Design review of a minibinder against a Pseudovibrio PilZ domain protein

The binder covers a surface of this Pseudovibrio PilZ domain protein that is built largely from loops and strands, where a patch of aromatic and aliphatic side chains lies among arginines and lysines. The binder has 69 residues and meets that surface with two helices.

Target sequence: MIPRPKLLEIENRDFKRHACHWPVVLLTDNFNRSCVIEDISNGGCRLLINTGKLVSGDTVKIQVPTRKLSFSGKVVWLHCEEAGIKFTSKPAKL

Starting binder sequence: MNKKGKVTEEAIEEFEDAFEDFMDDFDEWADEEIEKGGLTEEEVEDMTIDLIIANQAKMWDMKEALAEQ

Structure prediction before any mutation:
């Protein structure tokens, strides 16, 4: 008897979101765009951003100058002026 | 962690669960501090973010170790 896979729960884990308001810069291969992190969790963040030219699956970096941090991530959803980002590596210092 | 100190997916899950449990307790404590004027919302936000960033660094170290095994 194979139990239902806990492994799928790891891939779909919902971490608690914490409100913040961080002015940041999203970087792609093609453009950079000023935006705001509206909330952050262990696994990702939600951006308030002009989503033009972004598509789900895009690899991005997010630079947080006020904290000298950079996050690497992937766009997982887009809706109106919001984008969901999944982090893909540990935070780096600028 | 397994018997020989190897990182497992179960160990990562347990670490993530423990952090989420800790953050629930922290959030309750922080709400009480804000209500009684012991901390501001901005101070709690900064503390929360610092905790999340520290946890992310450790979690990714564990994920990278798992991938290399």
């Amino acid at each position: 008897m194979i139990p239902r896979p806990k492994l799928l729960e790891i891939e779909n884990r919902d971490f608690k979101r914490h409100a913040c308001h961080w002015p940041v810069v999203l970087l792609t291969d093609n453009f950079n765009r000023s935006c705001v992190i509206e909330d952050i969790s262990n696994g990702g963040c939600r951006l308030l951003i002009n989503t033009g030219k972004l598509v789900s699956g895009d690899t991005v970096k997010i630079q947080v100058p006020t904290r000298k941090l950079s996050f690497s991530g992937k766009v997982v959803w887009l809706h109106c002026e919001e984008a969901g980002i999944k982090f893909t590596s540990k935070p780096a210092k600028l | 962690m397994n018997k020989k100190g190897k990182v497992t997916e179960e160990a990562i899950e347990e670490f993530e669960d423990a952090f989420e449990d800790f953050m629930d307790d922290f959030d309750e404590w922080a709400d009480e501090e804000i209500e009684k004027g012991g901390l501001t919302e901005e101070e709690v936000e900064d503390m929360t973010i610092d905790l999340i960033i520290a946890n992310q660094a450790k979690m990714w170290d564990m994920k990278e170790a798992l991938a290399e095994q």

At the start, binder helix 1 runs along the target loop from Arg13 to His18, offering mostly acidic side chains. Helix 2 covers target Trp22, Asn42, Leu69, Phe71 and the stretch from Phe87 to Pro91, and forms salt bridges with target Arg67 and Lys90. Nothing here has been assayed: all structures and effects on binding are a model's predictions. Each variant is made from, and compared with, the baseline, meaning the best design so far.

1. Glu20Ala, Glu45Arg and Gln56Ile together are computed to be unfavorable. On helix 1, Ala20 gives up contact with target Phe15 and a hydrogen bond to the backbone of target Lys16. On helix 2, Ile56 keeps the glutamine's packing but cannot make its hydrogen bonds to the backbone of target Ser41 and Asn42. Arg45 still touches target Cys20, so the losses at 20 and 56 are the likelier cause.

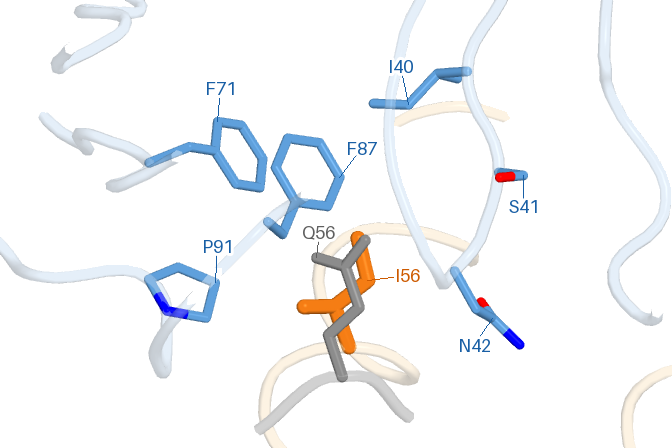
Gln56Ile near target Ser41, Asn42, Phe87 and Pro91, with the old side chain in gray, the new one in orange and target residues in blue. These views use one predicted model apiece and draw its polar contacts as dashes; the text follows the consensus of the predictions, so the two can differ.

2. Met23His, Gln56Ser and Trp60Glu come out far behind in the prediction. The model cannot place this variant reliably, so its contacts are unknown. The original side chains cover target His18, Asn42 and Phe87 through Pro91, and smaller or more polar replacements plausibly remove too much packing at once.

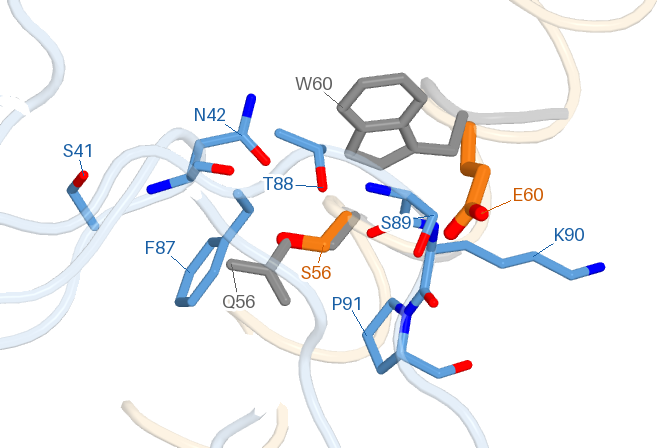
Gln56Ser and Trp60Glu, laid onto the earlier design's pose, beside target Asn42 and Phe87 through Pro91.

3. Glu9Val with Thr48Ala is computed to be favorable, and both enter the baseline. Binder position 9 has no lasting target contact in either form, and Ala48 rests on target His18 as the threonine does. Elsewhere, binder Ile52 reaches target Ser41 and binder Trp60 hydrogen-bonds to the backbone of target Ser89, while binder Met59 loosens from target Asn42. Helix 2 may settle differently, but the mutated residues' own contacts do not explain the gain.

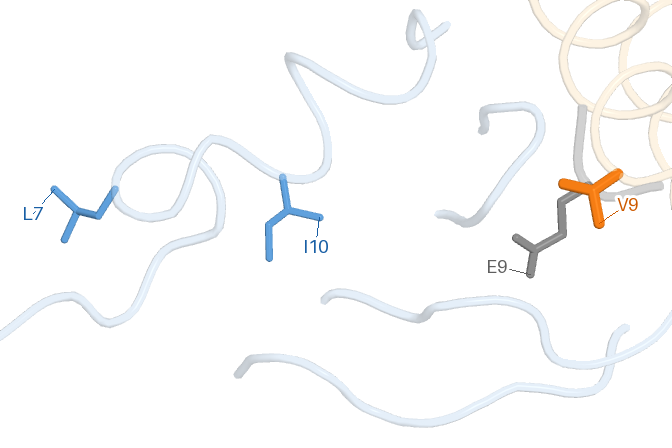
Glu9Val with target Leu7 and Ile10.

4. With Glu16Asp and Ile49Ala, the design comes out behind in the prediction. Asp16 gains a salt bridge to target Arg13 and a hydrogen bond to target Asn42. Ala49 keeps target Trp22 and adds Arg67, but leaves target Cys20 and Ile40. The lost hydrophobic packing may outweigh the new polar contacts.

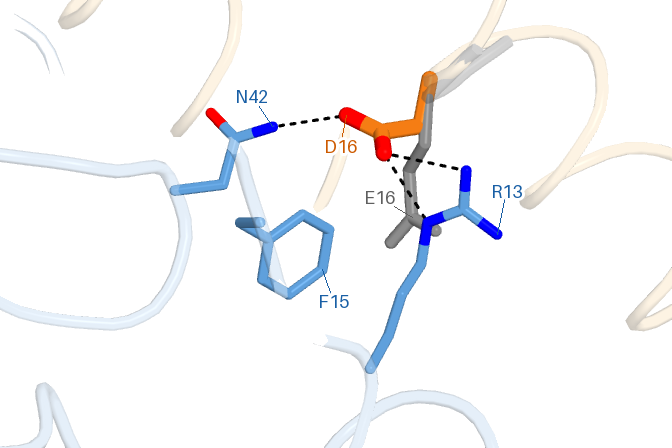
Glu16Asp near target Arg13, Phe15 and Asn42, with the old binder laid onto the new pose.

5. Glu20Gln, Asp46Asn and Gln56Ser are computed to be strongly unfavorable. Gln20 only grazes the target loop, losing the bond to the Lys16 backbone. Asn46 reduces a salt bridge with target Arg67 to a hydrogen bond, and the short Ser56 no longer reaches target Phe87. Three weakened contact points probably add up.

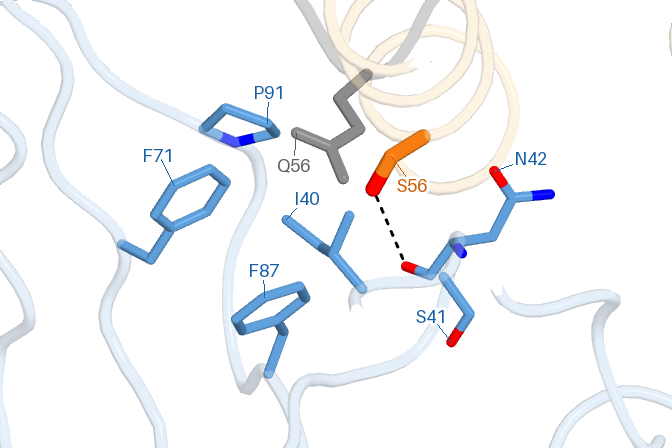
Gln56Ser among target Ser41, Asn42, Phe87 and Pro91.

6. The pairing of Glu16Asp and Gln56Arg comes out behind in the prediction. Asp16 again bridges to target Arg13. Arg56 packs broadly, but its hydrogen bond goes to the backbone of target Ser89 instead of Ser41. Binder Glu20 and Asp27 also lose their polar links to target Lys16, which may contribute.

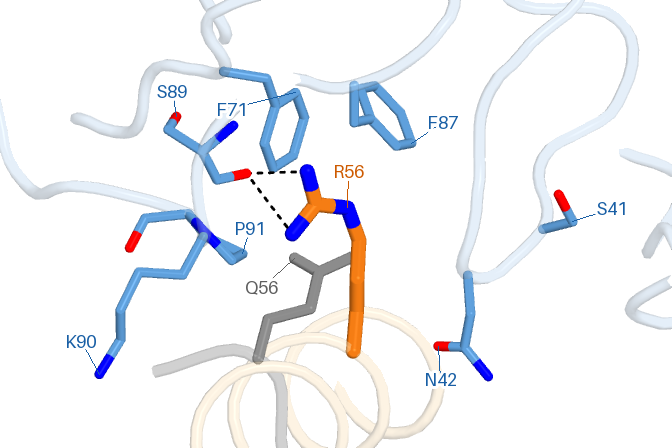
Gln56Arg with target Ser41, Asn42, Phe87, Ser89 and Lys90.

7. Asp46Leu and Trp60His fall far behind in the prediction, with no dependable bound arrangement. Leucine cannot replace the aspartate's salt bridge to target Arg67, and histidine offers less surface than tryptophan to target Thr88, Ser89 and Lys90. Either loss could be responsible.

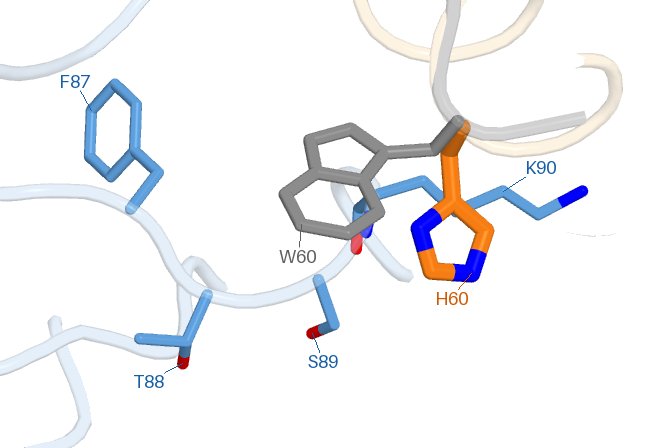
Trp60His, laid onto the earlier design's pose, beside target Phe87 through Lys90.

8. Combining Gln56Asn with Asp61Tyr is computed to be very unfavorable. Asn56, one methylene shorter, hydrogen-bonds with target Asn42 but loses the glutamine's packing against target Phe87 and Pro91. Tyr61 leans on target Lys90 without the former charge pairing. Reach at 56, charge at 61, or both appear to matter.

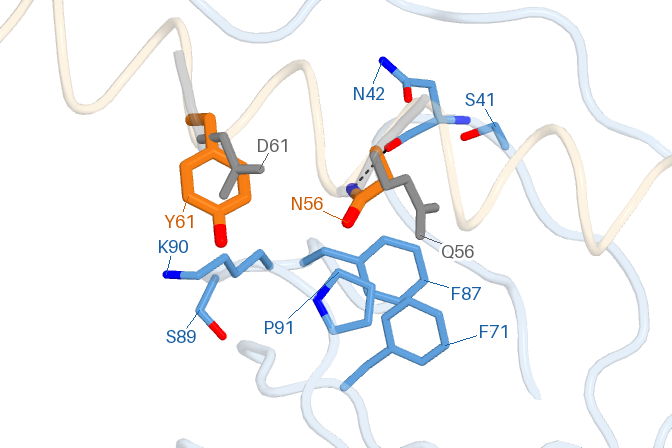
Gln56Asn and Asp61Tyr with target Asn42, Phe87, Lys90 and Pro91.

9. Asp50Glu and Met59Arg come out ahead in the prediction and are carried forward. Where Met59 only brushes target Asn42, Arg59 hydrogen-bonds to the backbone of target Ile10 and lies against target Phe15, a job suited to a long side chain tipped with hydrogen-bond donors. Glu50 loses the salt bridge to target Arg67, so Arg59 is the more plausible source of the gain, though it is not tested alone.

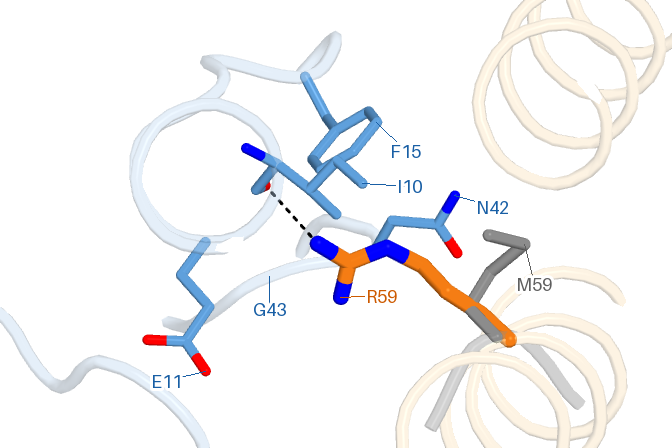
Met59Arg near target Ile10, Phe15 and Asn42, with the old binder laid onto the new pose.

10. Glu13Leu plus Gln56Ala is computed to be unfavorable. Leu13 removes a close approach of like charges with target Glu9 and touches target Ile10, which looks helpful. Ala56, however, loses the bond to the target Ser41 backbone and the packing against target Asn42 and Phe87, probably the larger effect.

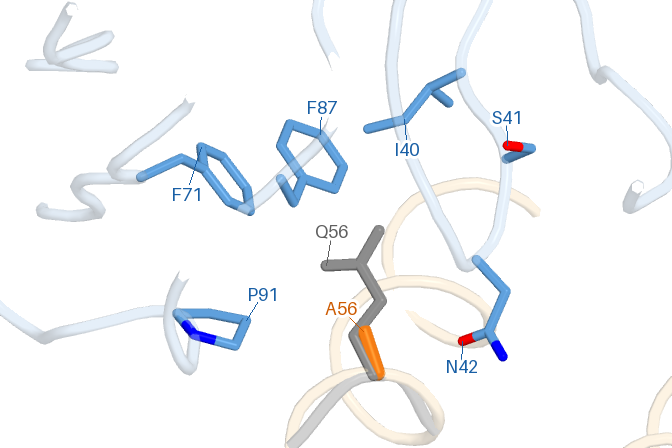
Gln56Ala beside target Ser41, Asn42, Phe87 and Pro91.

11. The variant carrying Glu16Lys and Leu66Ala comes out far behind in the prediction, and its position on the target is uncertain. Lys16 puts a positive charge where glutamate pairs with target Arg13, so repulsion is a reasonable suspect. Binder Leu66 only skims target Leu7 and Ile10, but a cost from shortening it cannot be excluded.

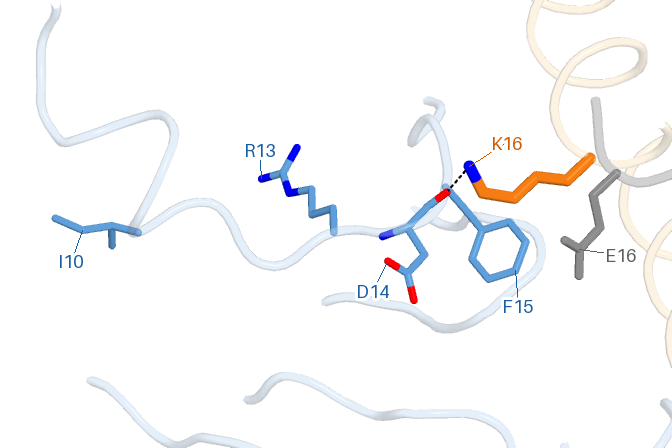
Glu16Lys with target Ile10, Arg13, Asp14 and Phe15.

12. Ile52Leu and Arg59Phe are computed to be strongly unfavorable. Leu52 keeps target His18 but loses Ser41. Phe59 sits against target Ile10, Phe15 and Asn42, yet its ring cannot supply the arginine's hydrogen bond. Binder Glu16 also parts from target Arg13. The added aromatic contact apparently fails to repay these losses.

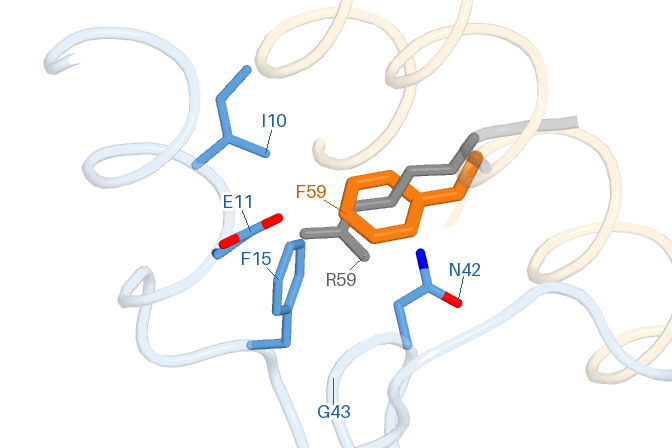
Arg59Phe among target Ile10, Phe15 and Asn42.

13. Glu16Gln with Asp17Gln comes out about level in the prediction, and the baseline stays. Both salt bridges to target Arg13 disappear, but binder Glu13 and Glu20 form new ones, and Gln16 still lies against target Arg13 and Phe15. Neighboring acids on helix 1 seem able to stand in for one another.

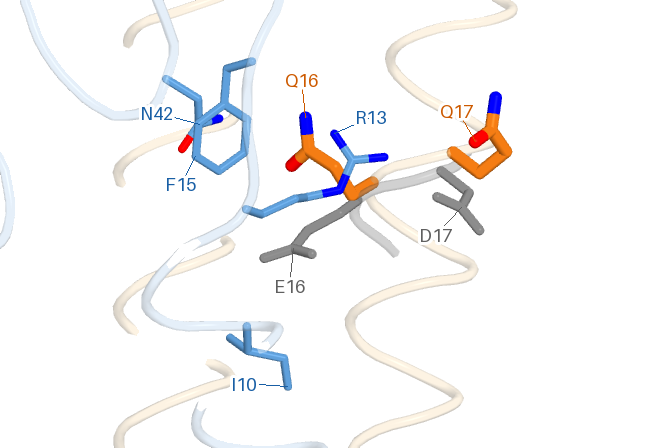
Glu16Gln and Asp17Gln near target Arg13 and Phe15.

14. Asp24Phe, Asp46Glu and Ile49Asn put the design far behind in the prediction, and no trustworthy complex emerges. Phe24 removes an acid that pairs with target Lys16, Glu46 lengthens one that engages target Trp22 and Arg67, and Asn49 replaces a hydrophobic contact with target Cys20, Trp22 and Ile40. Their individual costs cannot be separated.

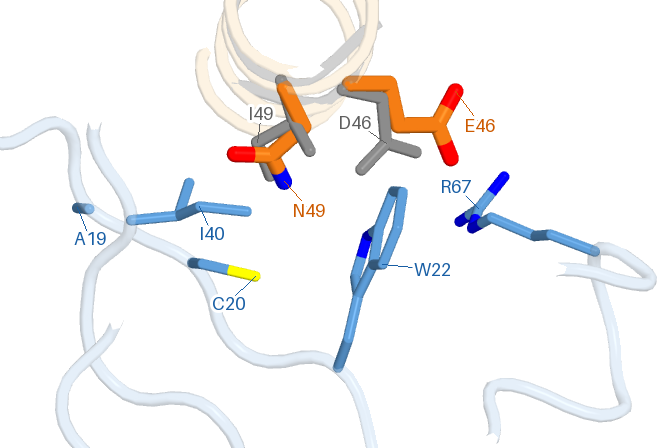
Ile49Asn and Asp46Glu, laid onto the earlier design's pose, with target Cys20, Trp22, Ile40 and Arg67.

15. Together, Phe19Leu, Leu66Phe and Gln69Asn are computed to be very unfavorable. Leu19 nearly loses the contact that phenylalanine makes with target Asn42, Phe66 gains target Leu7, and the terminal residue stays off the interface. Binder Glu20 and Asp24 lose their polar links to target Lys16, suggesting that helix 1 is less well seated.

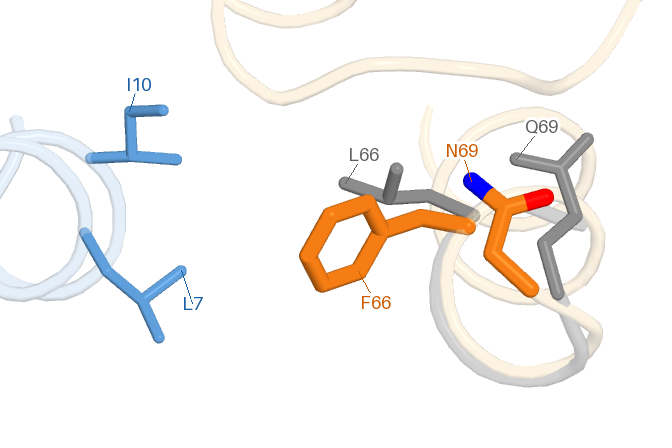
Leu66Phe and Gln69Asn with target Leu7 and Ile10.

16. Asp17Glu and Ala67Thr come out behind in the prediction. Glu17 keeps the charge but loses the salt bridge to target Arg13, while binder position 67 makes no stable contact either way. Unlike in variant 13, no replacement bridge appears, which may explain the difference.

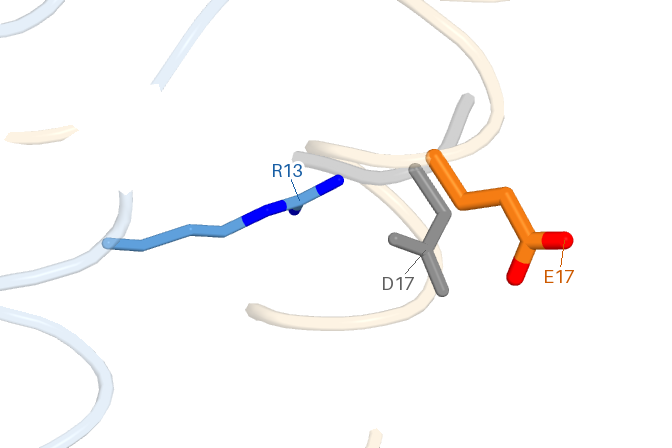
Asp17Glu beside target Arg13.

17. The combination of Glu16Asp, Ala48Met and Ile53Val is computed to be unfavorable. Positions 16 and 48 keep their partners, while the smaller Val53 trades target Trp22 for Leu69. Binder Glu45 and Ile49 lose contacts along target Ala19 to His21, perhaps because the bulkier Met48 holds that part of helix 2 away.

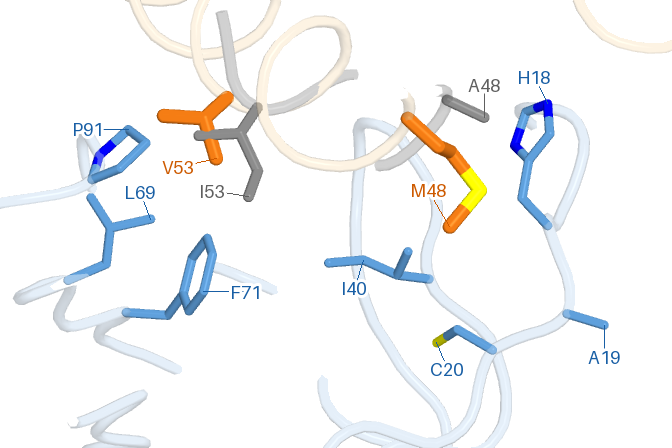
Ile53Val and Ala48Met with target His18, Cys20, Leu69, Phe71 and Pro91.

18. With Asp17Tyr and Ala67Arg, the design comes out far behind in the prediction. Tyr17 touches target Arg13 but cannot pair with its charge, and binder Glu20 loses its hold on target Phe15 and Lys16. The binder's new Arg67 reaches target Leu7 and bridges to target Glu11, apparently too little to offset the losses on helix 1.

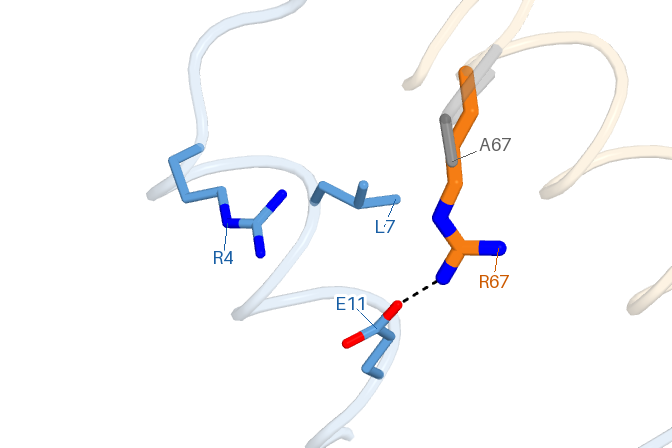
Ala67Arg near target Arg4, Leu7 and Glu11.

19. Ile49Ala, Ile53Met and Lys63Glu are computed to be favorable, and all three join the baseline. The long, flexible Met53 keeps target Trp22, Phe71 and Pro91 and adds Ile40, Leu69 and Phe87. Ala49 retains only target Trp22, and Glu63 drops the lysine's contact with target Ile10. Since Ile49Ala also appears in the unfavorable variant 4, alanine may be acceptable here because methionine takes over the packing against target Ile40.

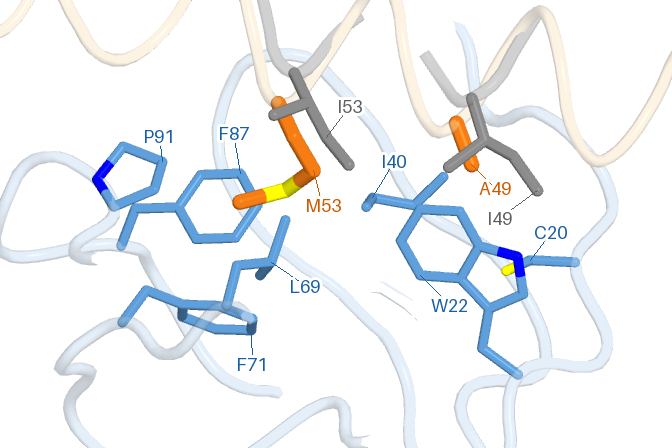
Ile53Met and Ile49Ala among target Trp22, Ile40, Leu69, Phe71, Phe87 and Pro91.

Variant 19 is the best design overall and comes out far ahead of the start in the prediction, with a confidently modelled interface. It carries Glu9Val, Thr48Ala, Ile49Ala, Asp50Glu, Ile53Met, Met59Arg and Lys63Glu.

Final binder sequence: MNKKGKVTVEAIEEFEDAFEDFMDDFDEWADEEIEKGGLTEEEVEDMAAELIMANQAKRWDMEEALAEQ

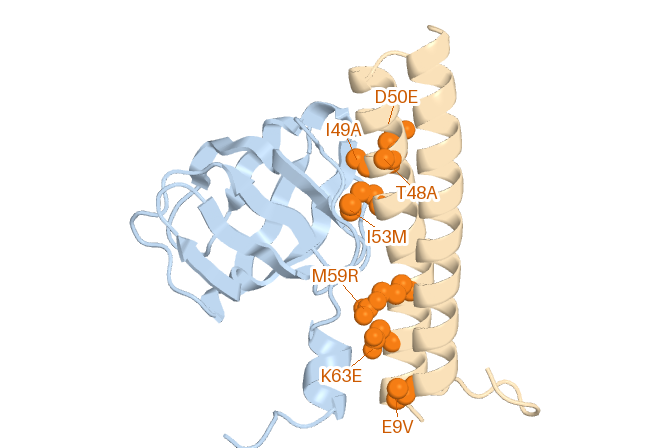
The final complex, with the target in pale blue, the binder in pale orange and side chains that differ from the start as orange spheres.

Because every variant combines mutations, the preferences of single positions are inferences. On helix 2, the predictions favor a long hydrophobic side chain at 53, where methionine spans the target patch of Trp22, Ile40, Leu69, Phe71, Phe87 and Pro91, accompanied by alanines at 48 and 49 and isoleucine at 52. They favor glutamine at 56, which both hydrogen-bonds to the target backbone around Ser41 and Asn42 and reaches target Phe87, and tryptophan at 60 to cover the target loop through Lys90. Arginine at 59 belongs to a favorable pair, although its contacts do not persist in the final complex.

Around this center, the predictions favor acids facing the target's basic residues: binder Glu16 and Asp17 at target Arg13, binder Asp27 at target Lys16, binder Asp46 and Glu50 at target Arg67, and binder Asp61 at target Lys90. Binder Glu20 adds a bond to the target Lys16 backbone, and binder Phe19 covers target Asn42. The changes they most consistently disfavor are replacements of binder Asp46, Gln56 or Trp60, since every variant that alters one falls behind, even with a close chemical relative. They also argue against lysine or aspartate at binder position 16, and against giving up hydrophobic bulk at 49 unless a neighbor supplies the missing packing.